Designing a minibinder against a MOSC domain protein

The target is a MOSC domain-containing protein from Rhabdothermincola. The binding site combines a leucine-rich helical surface with flanking charged residues and short loops.

Target sequence: MTTAGGDRPEGTGGEDLLGVHLERIRQAPADHGIVELVVRRPAVDQREVLDEAQLDIASGLVGDSWSTRSSSRRPEGPDPDRQLTLVSARVMELLAGPRDRWPEAGDQLYVDLDLSEANLPPGSRLAIGETLIEITAQPHRGCAKFSRRFGADAVRLVNSPIGCALRLRGVNARVVRGGAIRRGDTISKA

Starting binder, 92 residues: SSEEELERELQRLLRRFLRIMRRYREAIRRGESEEVLEELEKEAKKTKREIEKVTKRLRKYSPERSELLMLLLNAFIAQIRRAIEDKRRRRR

Backbone model:
Amino acid sequence: MTTAGGDRPEGTGGEDLLGVHLERIRQAPADHGIVELVVRRPAVDQREVLDEAQLDIASGLVGDSWSTRSSSRRPEGPDPDRQLTLVSARVMELLAGPRDRWPEAGDQLYVDLDLSEANLPPGSRLAIGETLIEITAQPHRGCAKFSRRFGADAVRLVNSPIGCALRLRGVNARVVRGGAIRRGDTISKA
Amino acid sequence: SSEEELERELQRLLRRFLRIMRRYREAIRRGESEEVLEELEKEAKKTKREIEKVTKRLRKYSPERSELLMLLLNAFIAQIRRAIEDKRRRRR
Repeated sequence: MTTAGGDRPEGTGGEDLLGVHLERIRQAPADHGIVELVVRRPAVDQREVLDEAQLDIASGLVGDSWSTRSSSRRPEGPDPDRQLTLVSARVMELLAGPRDRWPEAGDQLYVDLDLSEANLPPGSRLAIGETLIEITAQPHRGCAKFSRRFGADAVRLVNSPIGCALRLRGVNARVVRGGAIRRGDTISKA
Repeated sequence: SSEEELERELQRLLRRFLRIMRRYREAIRRGESEEVLEELEKEAKKTKREIEKVTKRLRKYSPERSELLMLLLNAFIAQIRRAIEDKRRRRR
């Protein structure tokens, strides 16, 4: 068990496990965080962990399958308000455990940053190097694929009222200004 | 008081659950058998049920908080199930 702020954990003597983990998630950096993992999804069920990637206004994360998607609801192409997904690294530690399981979540950016709606309401902008992304209003919710990978109870947790407020499933964004991003880059409010 | 006794019992059960999860992580690191993981899963599920009974009796636990704790514990247990399924796939 890890602690926020570097102090000795209280989880063995005084707090329940739920409170410890929720507080750790809430204490993620609010303004200046870290990109912990970058994952490209070139095809169904394929995941590529990248040290460096390109963000593009038109295609999102370059080489990701988002840009080739279509549906009957959007015959004009993929939904720009779902172009890029971010998920909290602290949540992934909780739900997936070790980092090599994180790409199974299907998200592209795994960040140590407070993604809660209170911290990053829709329209908020984040800089990563020279790039700029904008949080969209399109909700990111647990679904059947997430359930198969993390279990039905993880879906209920991330879709619960507190799970939605903290955005435990993650958040959608769109690229406003393209460029290179790297694992380890600072991600900051702009 | 009986609330204080329930709180102490909850902390004891939560520490037991954490020990099971530590044993699980160690078992994975050491490449332990599917049978070892199945025993850990059984222990974790049993401990979760005991935790659930205690939280339902605690006045400080709302039904919503108890449900969220159970969802969290089940998410930890699901990690063990996935590890068991991974071992089964590798044998095929």

The binder starts out leaning mainly on its third helix, helped by its first helix and a loop. The structures and outcomes here are all computed, and no affinity measurement backs them. Each mutant is built from the running best, initially the starting binder, and compared with it.

Mutant 1. Does phenylalanine 76 to glutamine, in helix 3, make this a better binder? Prediction: yes, by a wide margin. The ring lies against target Leu17, His21 and Leu94, while glutamine keeps only Leu94. However, binder Leu14 and Leu69 now reach target Leu17, and binder Glu67 forms a salt bridge with target Arg156. Removing a bulky ring may let the surrounding surfaces settle together. This becomes the running best.

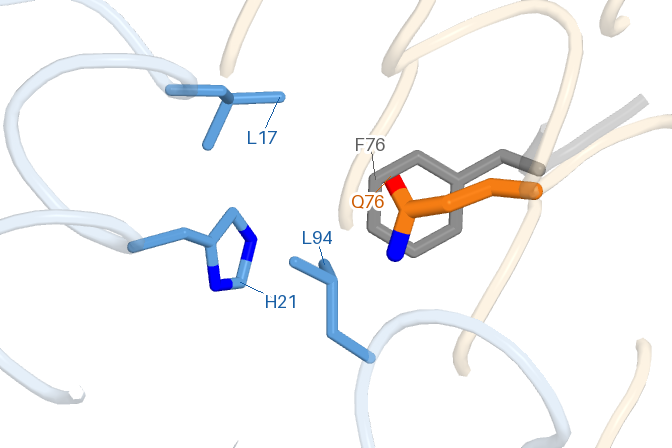
Phenylalanine 76 to glutamine beside target Leu17, His21 and Leu94, with the old side chain gray, the new one orange and target residues blue. The close-ups each come from a single predicted structure, whose polar contacts are dashed; the text follows the consensus of the predictions, so the two can differ.

Mutant 2. Is glutamine 79 to asparagine, in helix 3, beneficial, detrimental or neutral? Prediction: strongly detrimental. Both amides hydrogen-bond to the backbone of target Leu94 and Leu95, but asparagine no longer nestles against Leu95. The binder shifts, and its Leu68 and Leu69 lose target Leu18 and Leu17, respectively. Keeping those bonds with a shorter side chain may pull the helix out of place. Gln79 stays.

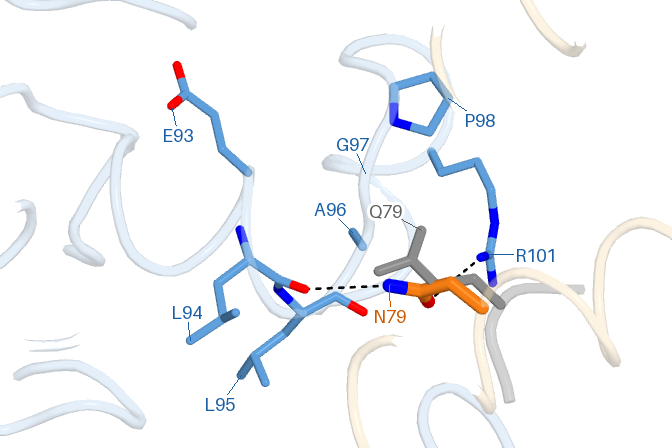
Glutamine 79 to asparagine, with target residues including Leu94, Leu95 and Ala96.

Mutant 3. Does pairing asparagine 74 to tyrosine with alanine 83 to glycine, both in helix 3, raise binding? Prediction: no, it lowers it sharply. Binder Asn74 hydrogen-bonds to target Asp153, and binder Ala83 only grazes target Arg101. The mutant cannot be placed reliably on the target, so its contacts are unknown. Tyrosine could crowd the site, or glycine could loosen the helix. Neither is kept.

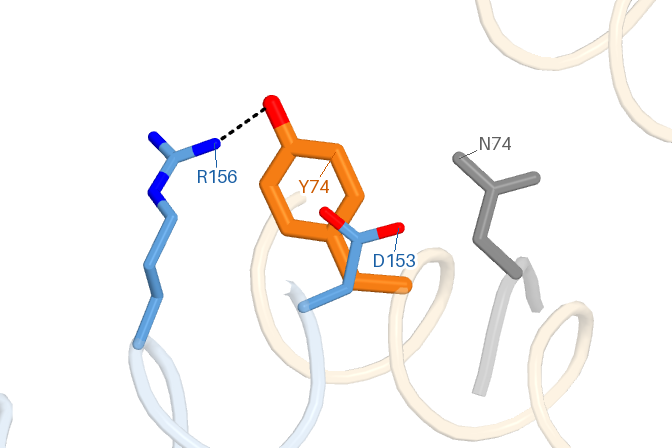
Asparagine 74 to tyrosine, with target Asp153 and Arg156.

Mutant 4. Could glutamate 7 to leucine in helix 1, with leucine 71 to isoleucine in helix 3, weaken the interaction? Prediction: yes, it likely does. Position 7 has no lasting target contact either way. Ile71 meets target Asp153, Arg156 and Leu157 just as leucine does, but binder Leu72 loses Leu157. Isoleucine branches nearer the backbone and may disturb its neighbor, though the substitutions are not separated. Both are dropped.

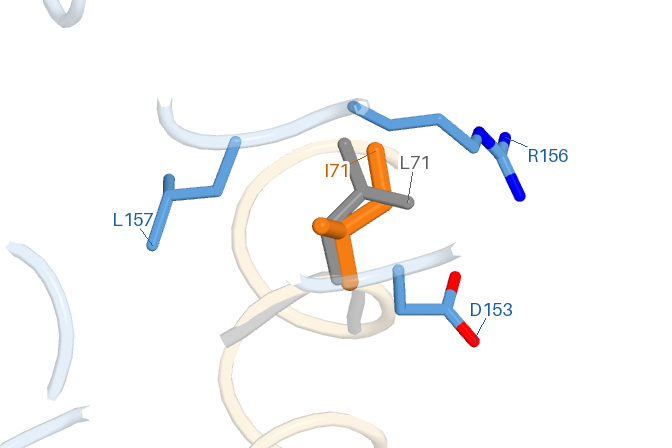
Leucine 71 to isoleucine, with target Asp153, Arg156 and Leu157.

Mutant 5. Do glutamine 11 to asparagine in helix 1 and arginine 65 to lysine in helix 3 make a better binder? Prediction: no, a worse one. Shortening position 11 removes a hydrogen bond to the backbone of target Glu15. Lys65 keeps the positive charge but loses the salt bridge to target Asp16 and most of the contact with target Leu18. Binder Leu69 also leaves target Leu17. Reach may matter at either position, and the running best stands.

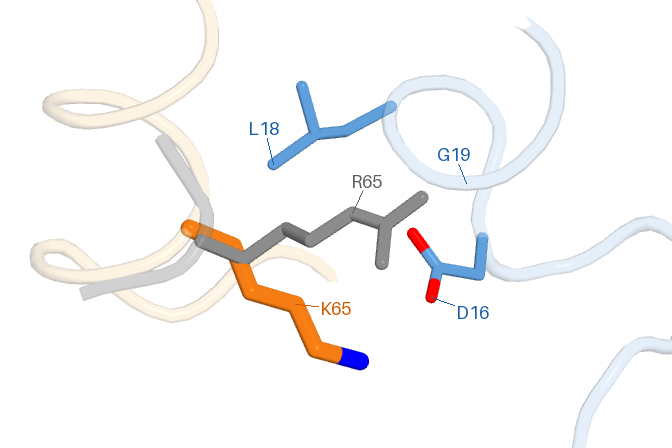
Arginine 65 to lysine, with target Asp16, Leu18 and Gly19.

Mutant 6. Which label fits leucine 68 to valine plus leucine 69 to arginine, in helix 3: beneficial, detrimental or neutral? Prediction: detrimental. Position 68 trades target Leu18 for Ile162, while position 69 gives up target Leu17 and Leu18 and merely brushes His21. The binder moves and makes some new contacts, but its Leu14 and Tyr61 lose target Asp16. A shorter side chain and a charged one probably cover this greasy patch less well. Neither is carried forward.

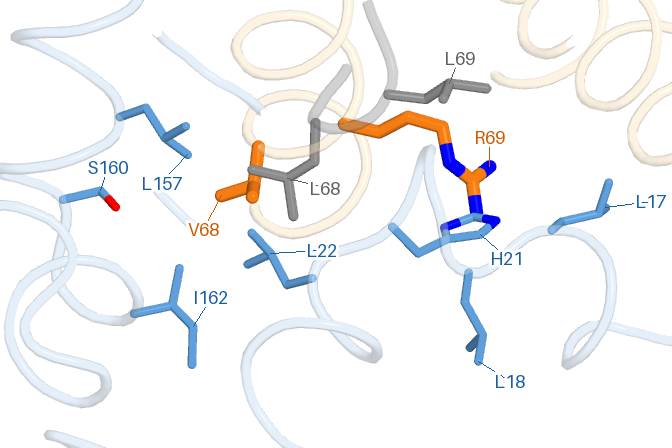
Leucine 68 to valine and leucine 69 to arginine, with target residues including Leu17, Leu18, His21 and Ile162.

Mutant 7. Does combining glutamate 3 to aspartate with leucine 18 to alanine, both in helix 1, raise binding? Prediction: it does. Neither acid at position 3 holds a target contact, and binder Ala18 only skims target Leu17, which the leucine rests against. The contacts do not explain the gain or show which substitution supplies it. Both enter the running best.

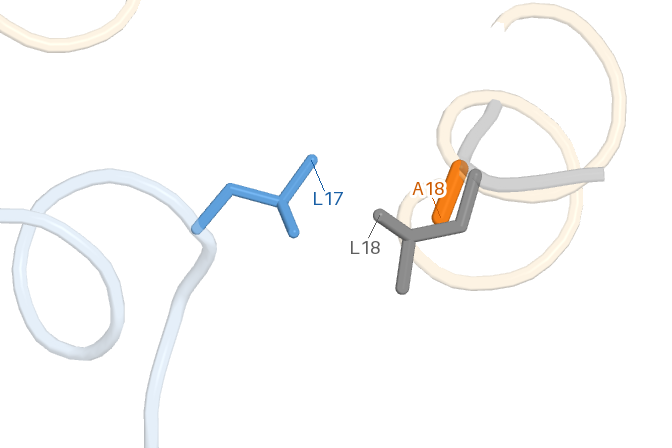
Binder leucine 18 to alanine, with target Leu17.

Mutant 8. Could leucine 69 to isoleucine, in helix 3, weaken the interaction? Prediction: yes, probably by a lot. Leucine sits against target Leu18, whereas isoleucine makes only glancing contact with it and Asp16. Binder Leu72 gains target His21, but binder Phe17 and Arg82 lose their packing on target Leu17 and Arg101, respectively. The two isomers are similarly hydrophobic, so shape appears to matter here. Leu69 stays.

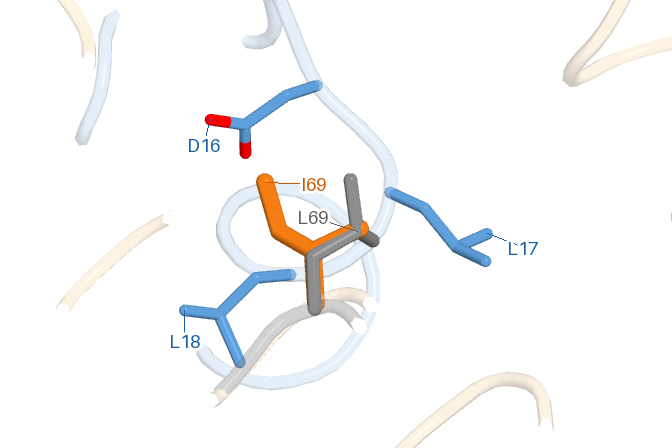
Leucine 69 to isoleucine, with target Asp16, Leu17 and Leu18.

Mutant 9. Do lysine 60 to histidine in a loop and glutamine 76 to tyrosine in helix 3 make a better binder? Prediction: no, a much worse one. Position 60 has no stable target contact before or after. Gln76 now only grazes target His21 and Leu94, while tyrosine hydrogen-bonds to the first and presses on the second. Yet the binder shifts, and its Leu72, Ala75 and Gln79 lose contacts with target Leu157, Ala154 and the Leu95 backbone, respectively. Together with mutant 1, this suggests that a ring at 76 is too bulky, though His60 may contribute. Both are discarded.

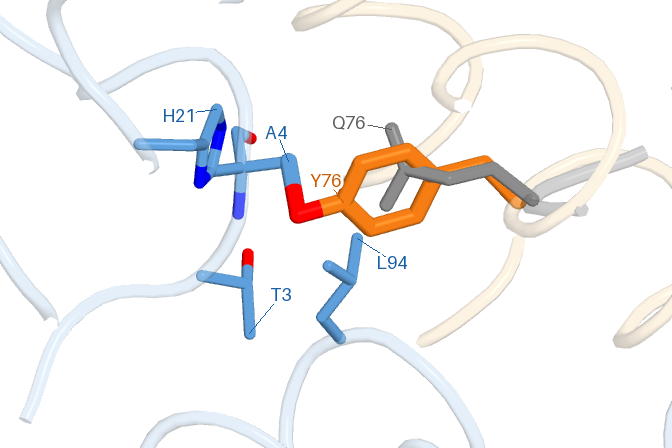
Glutamine 76 to tyrosine, with target residues including His21 and Leu94.

Mutant 10. Is alanine 78 to phenylalanine plus isoleucine 84 to valine, in helix 3, beneficial, detrimental or neutral? Prediction: beneficial. Alanine hardly reaches target Phe150, but the new ring lies against both Phe150 and Gly151. Position 84 has no settled target contact in either form. The gain comes even though binder Leu72 loses target Leu17 and binder Asp86 nears the like-charged target Glu104. Added aromatic packing is a plausible cause, although it is not tested alone. Both substitutions join the running best.

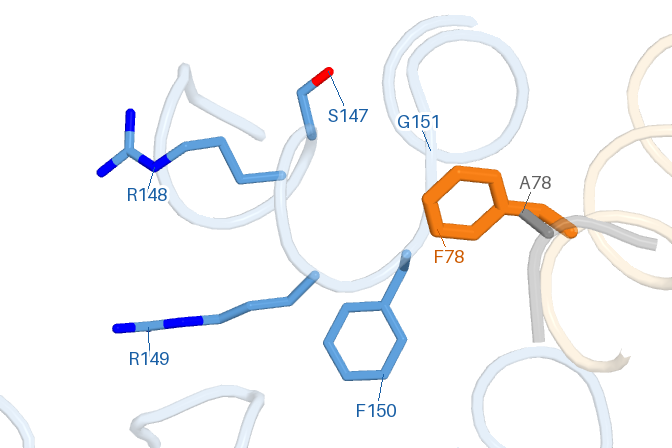
Alanine 78 to phenylalanine, with target residues including Phe150 and Gly151.

Mutant 11. Does leucine 14 to glutamine, in helix 1, raise binding? Prediction: no, binding is about flat. Glutamine retains the contacts with target Asp16 and Leu17 and adds a hydrogen bond to the Leu17 backbone. Binder Leu69 and Leu72 also gain target Leu17 and His21, respectively. The cost of stripping water from an amide may offset these additions. The running best is unchanged.

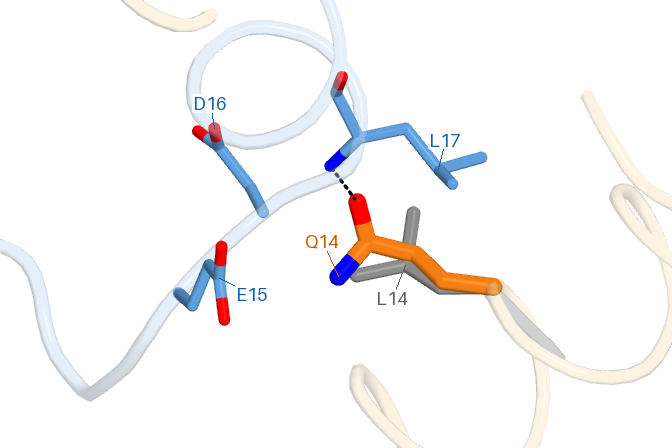
Leucine 14 to glutamine, with target Glu15, Asp16 and Leu17.

Mutant 12. Could glutamate 7 to glutamine with leucine 14 to glutamine, both in helix 1, weaken the interaction? Prediction: unlikely; it should stay similar. Position 7 loses a faint contact with target Gly14, while binder Gln14 again touches target Asp16 and Leu17 and bonds to the Leu17 backbone. Position 14 seems to accept either side chain. Neither substitution is adopted.

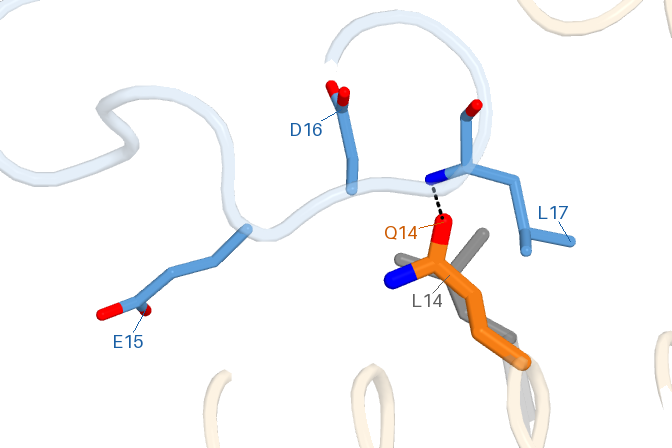
Leucine 14 to glutamine in the double mutant, with target Glu15, Asp16 and Leu17.

Mutant 13. Does glutamate 7 to glutamine alone make a better binder? Prediction: no, it is much the same. Only the faint contact with target Gly14 disappears, suggesting that this charge at the edge of the interface contributes little. Glu7 stays.

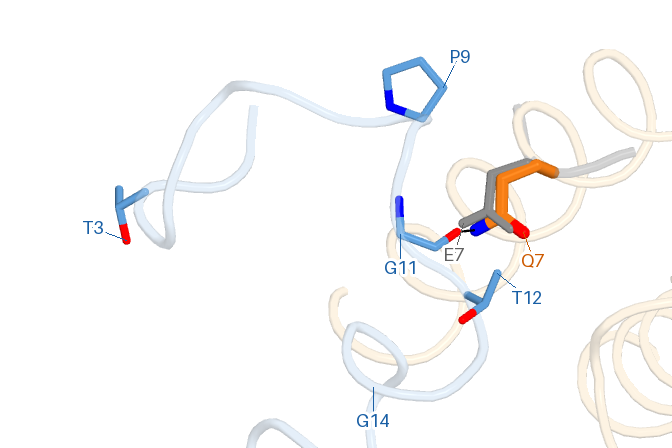
Glutamate 7 to glutamine, with target residues including Thr12 and Gly14.

Mutant 14. Is tyrosine 24 to glutamate in helix 1, with leucine 72 to isoleucine in helix 3, beneficial, detrimental or neutral? Prediction: detrimental. Tyrosine only brushes target Pro98 and Arg101, whereas glutamate forms a salt bridge with Arg101. Ile72 keeps target Leu94 and Leu157 but exchanges Leu18 for His21. Despite gains elsewhere, binder Leu14, Phe17 and Glu67 lose target Asp16, Leu17 and Arg156, respectively. Altered packing may outweigh the new bridge, but either substitution could be responsible. Both are set aside.

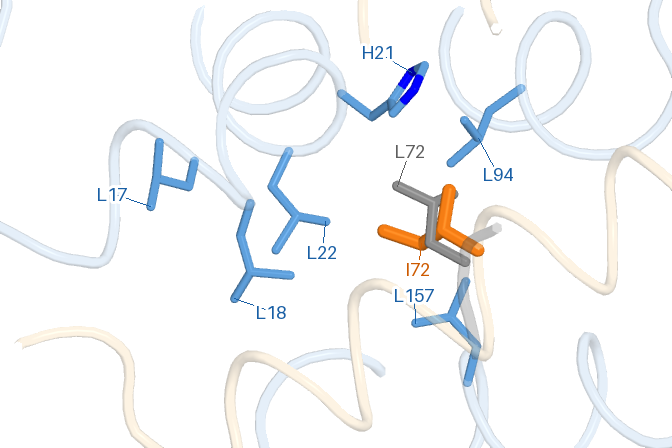
Leucine 72 to isoleucine, with target residues including Leu18, His21, Leu94 and Leu157.

Mutant 15. Does glutamate 7 to glutamine in helix 1, with glutamate 32 to alanine in a loop, raise binding? Prediction: no, it stays roughly level. Position 7 swaps a slight touch on target Gly14 for one on Glu15, and position 32 has no regular target contact either way. Binder Asp86 moves away from target Glu104 without evident benefit. Both removed charges look peripheral, and the running best stands.

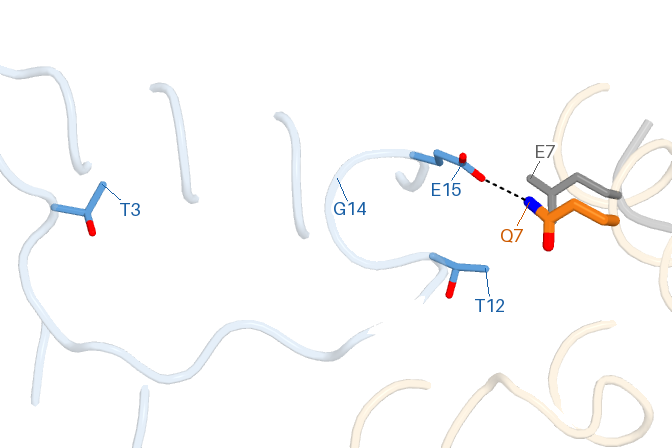
Glutamate 7 to glutamine, with target residues including Gly14 and Glu15.

The overall best is mutant 10, which carries glutamate 3 to aspartate, leucine 18 to alanine, phenylalanine 76 to glutamine, alanine 78 to phenylalanine and isoleucine 84 to valine. It is predicted to bind far better than the starting binder, with a confidently modelled interface.

Final binder: SSDEELERELQRLLRRFARIMRRYREAIRRGESEEVLEELEKEAKKTKREIEKVTKRLRKYSPERSELLMLLLNAQIFQIRRAVEDKRRRRR

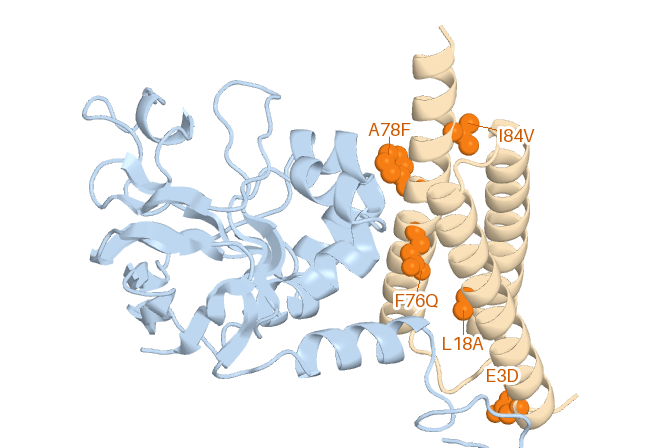
The whole final complex, with the target pale blue, the binder pale orange and side chains that differ from the start as orange spheres.

What does this target want? The predictions favor a helix with leucines at binder positions 69, 71 and 72, covering target Leu18, Leu94 and Leu157. They favor glutamine over an aromatic ring at 76, and glutamine at 79 to reach the backbone of target Leu94 and Leu95. A ring does seem welcome at 78, against target Phe150. Around this core, the best model pairs binder Gln11 with the target Glu15 backbone, binder Tyr61 and Arg65 with target Asp16, binder Glu67 with target Arg156, binder Asn74 with target Asp153, and binder Arg82 with target Glu104.

The predictions argue against shortening Gln79 or putting isoleucine at 69. Less firmly, because these substitutions come in pairs, they discourage isoleucine at 71 or 72, valine at 68, arginine at 69, shorter side chains at 11 or 65, and tyrosine at 74 or glycine at 83. Glutamine is tolerated at 7 and 14. Overall, they favor side chains whose length and shape preserve the fit of the whole helix, even when an alternative offers an extra hydrogen bond or salt bridge.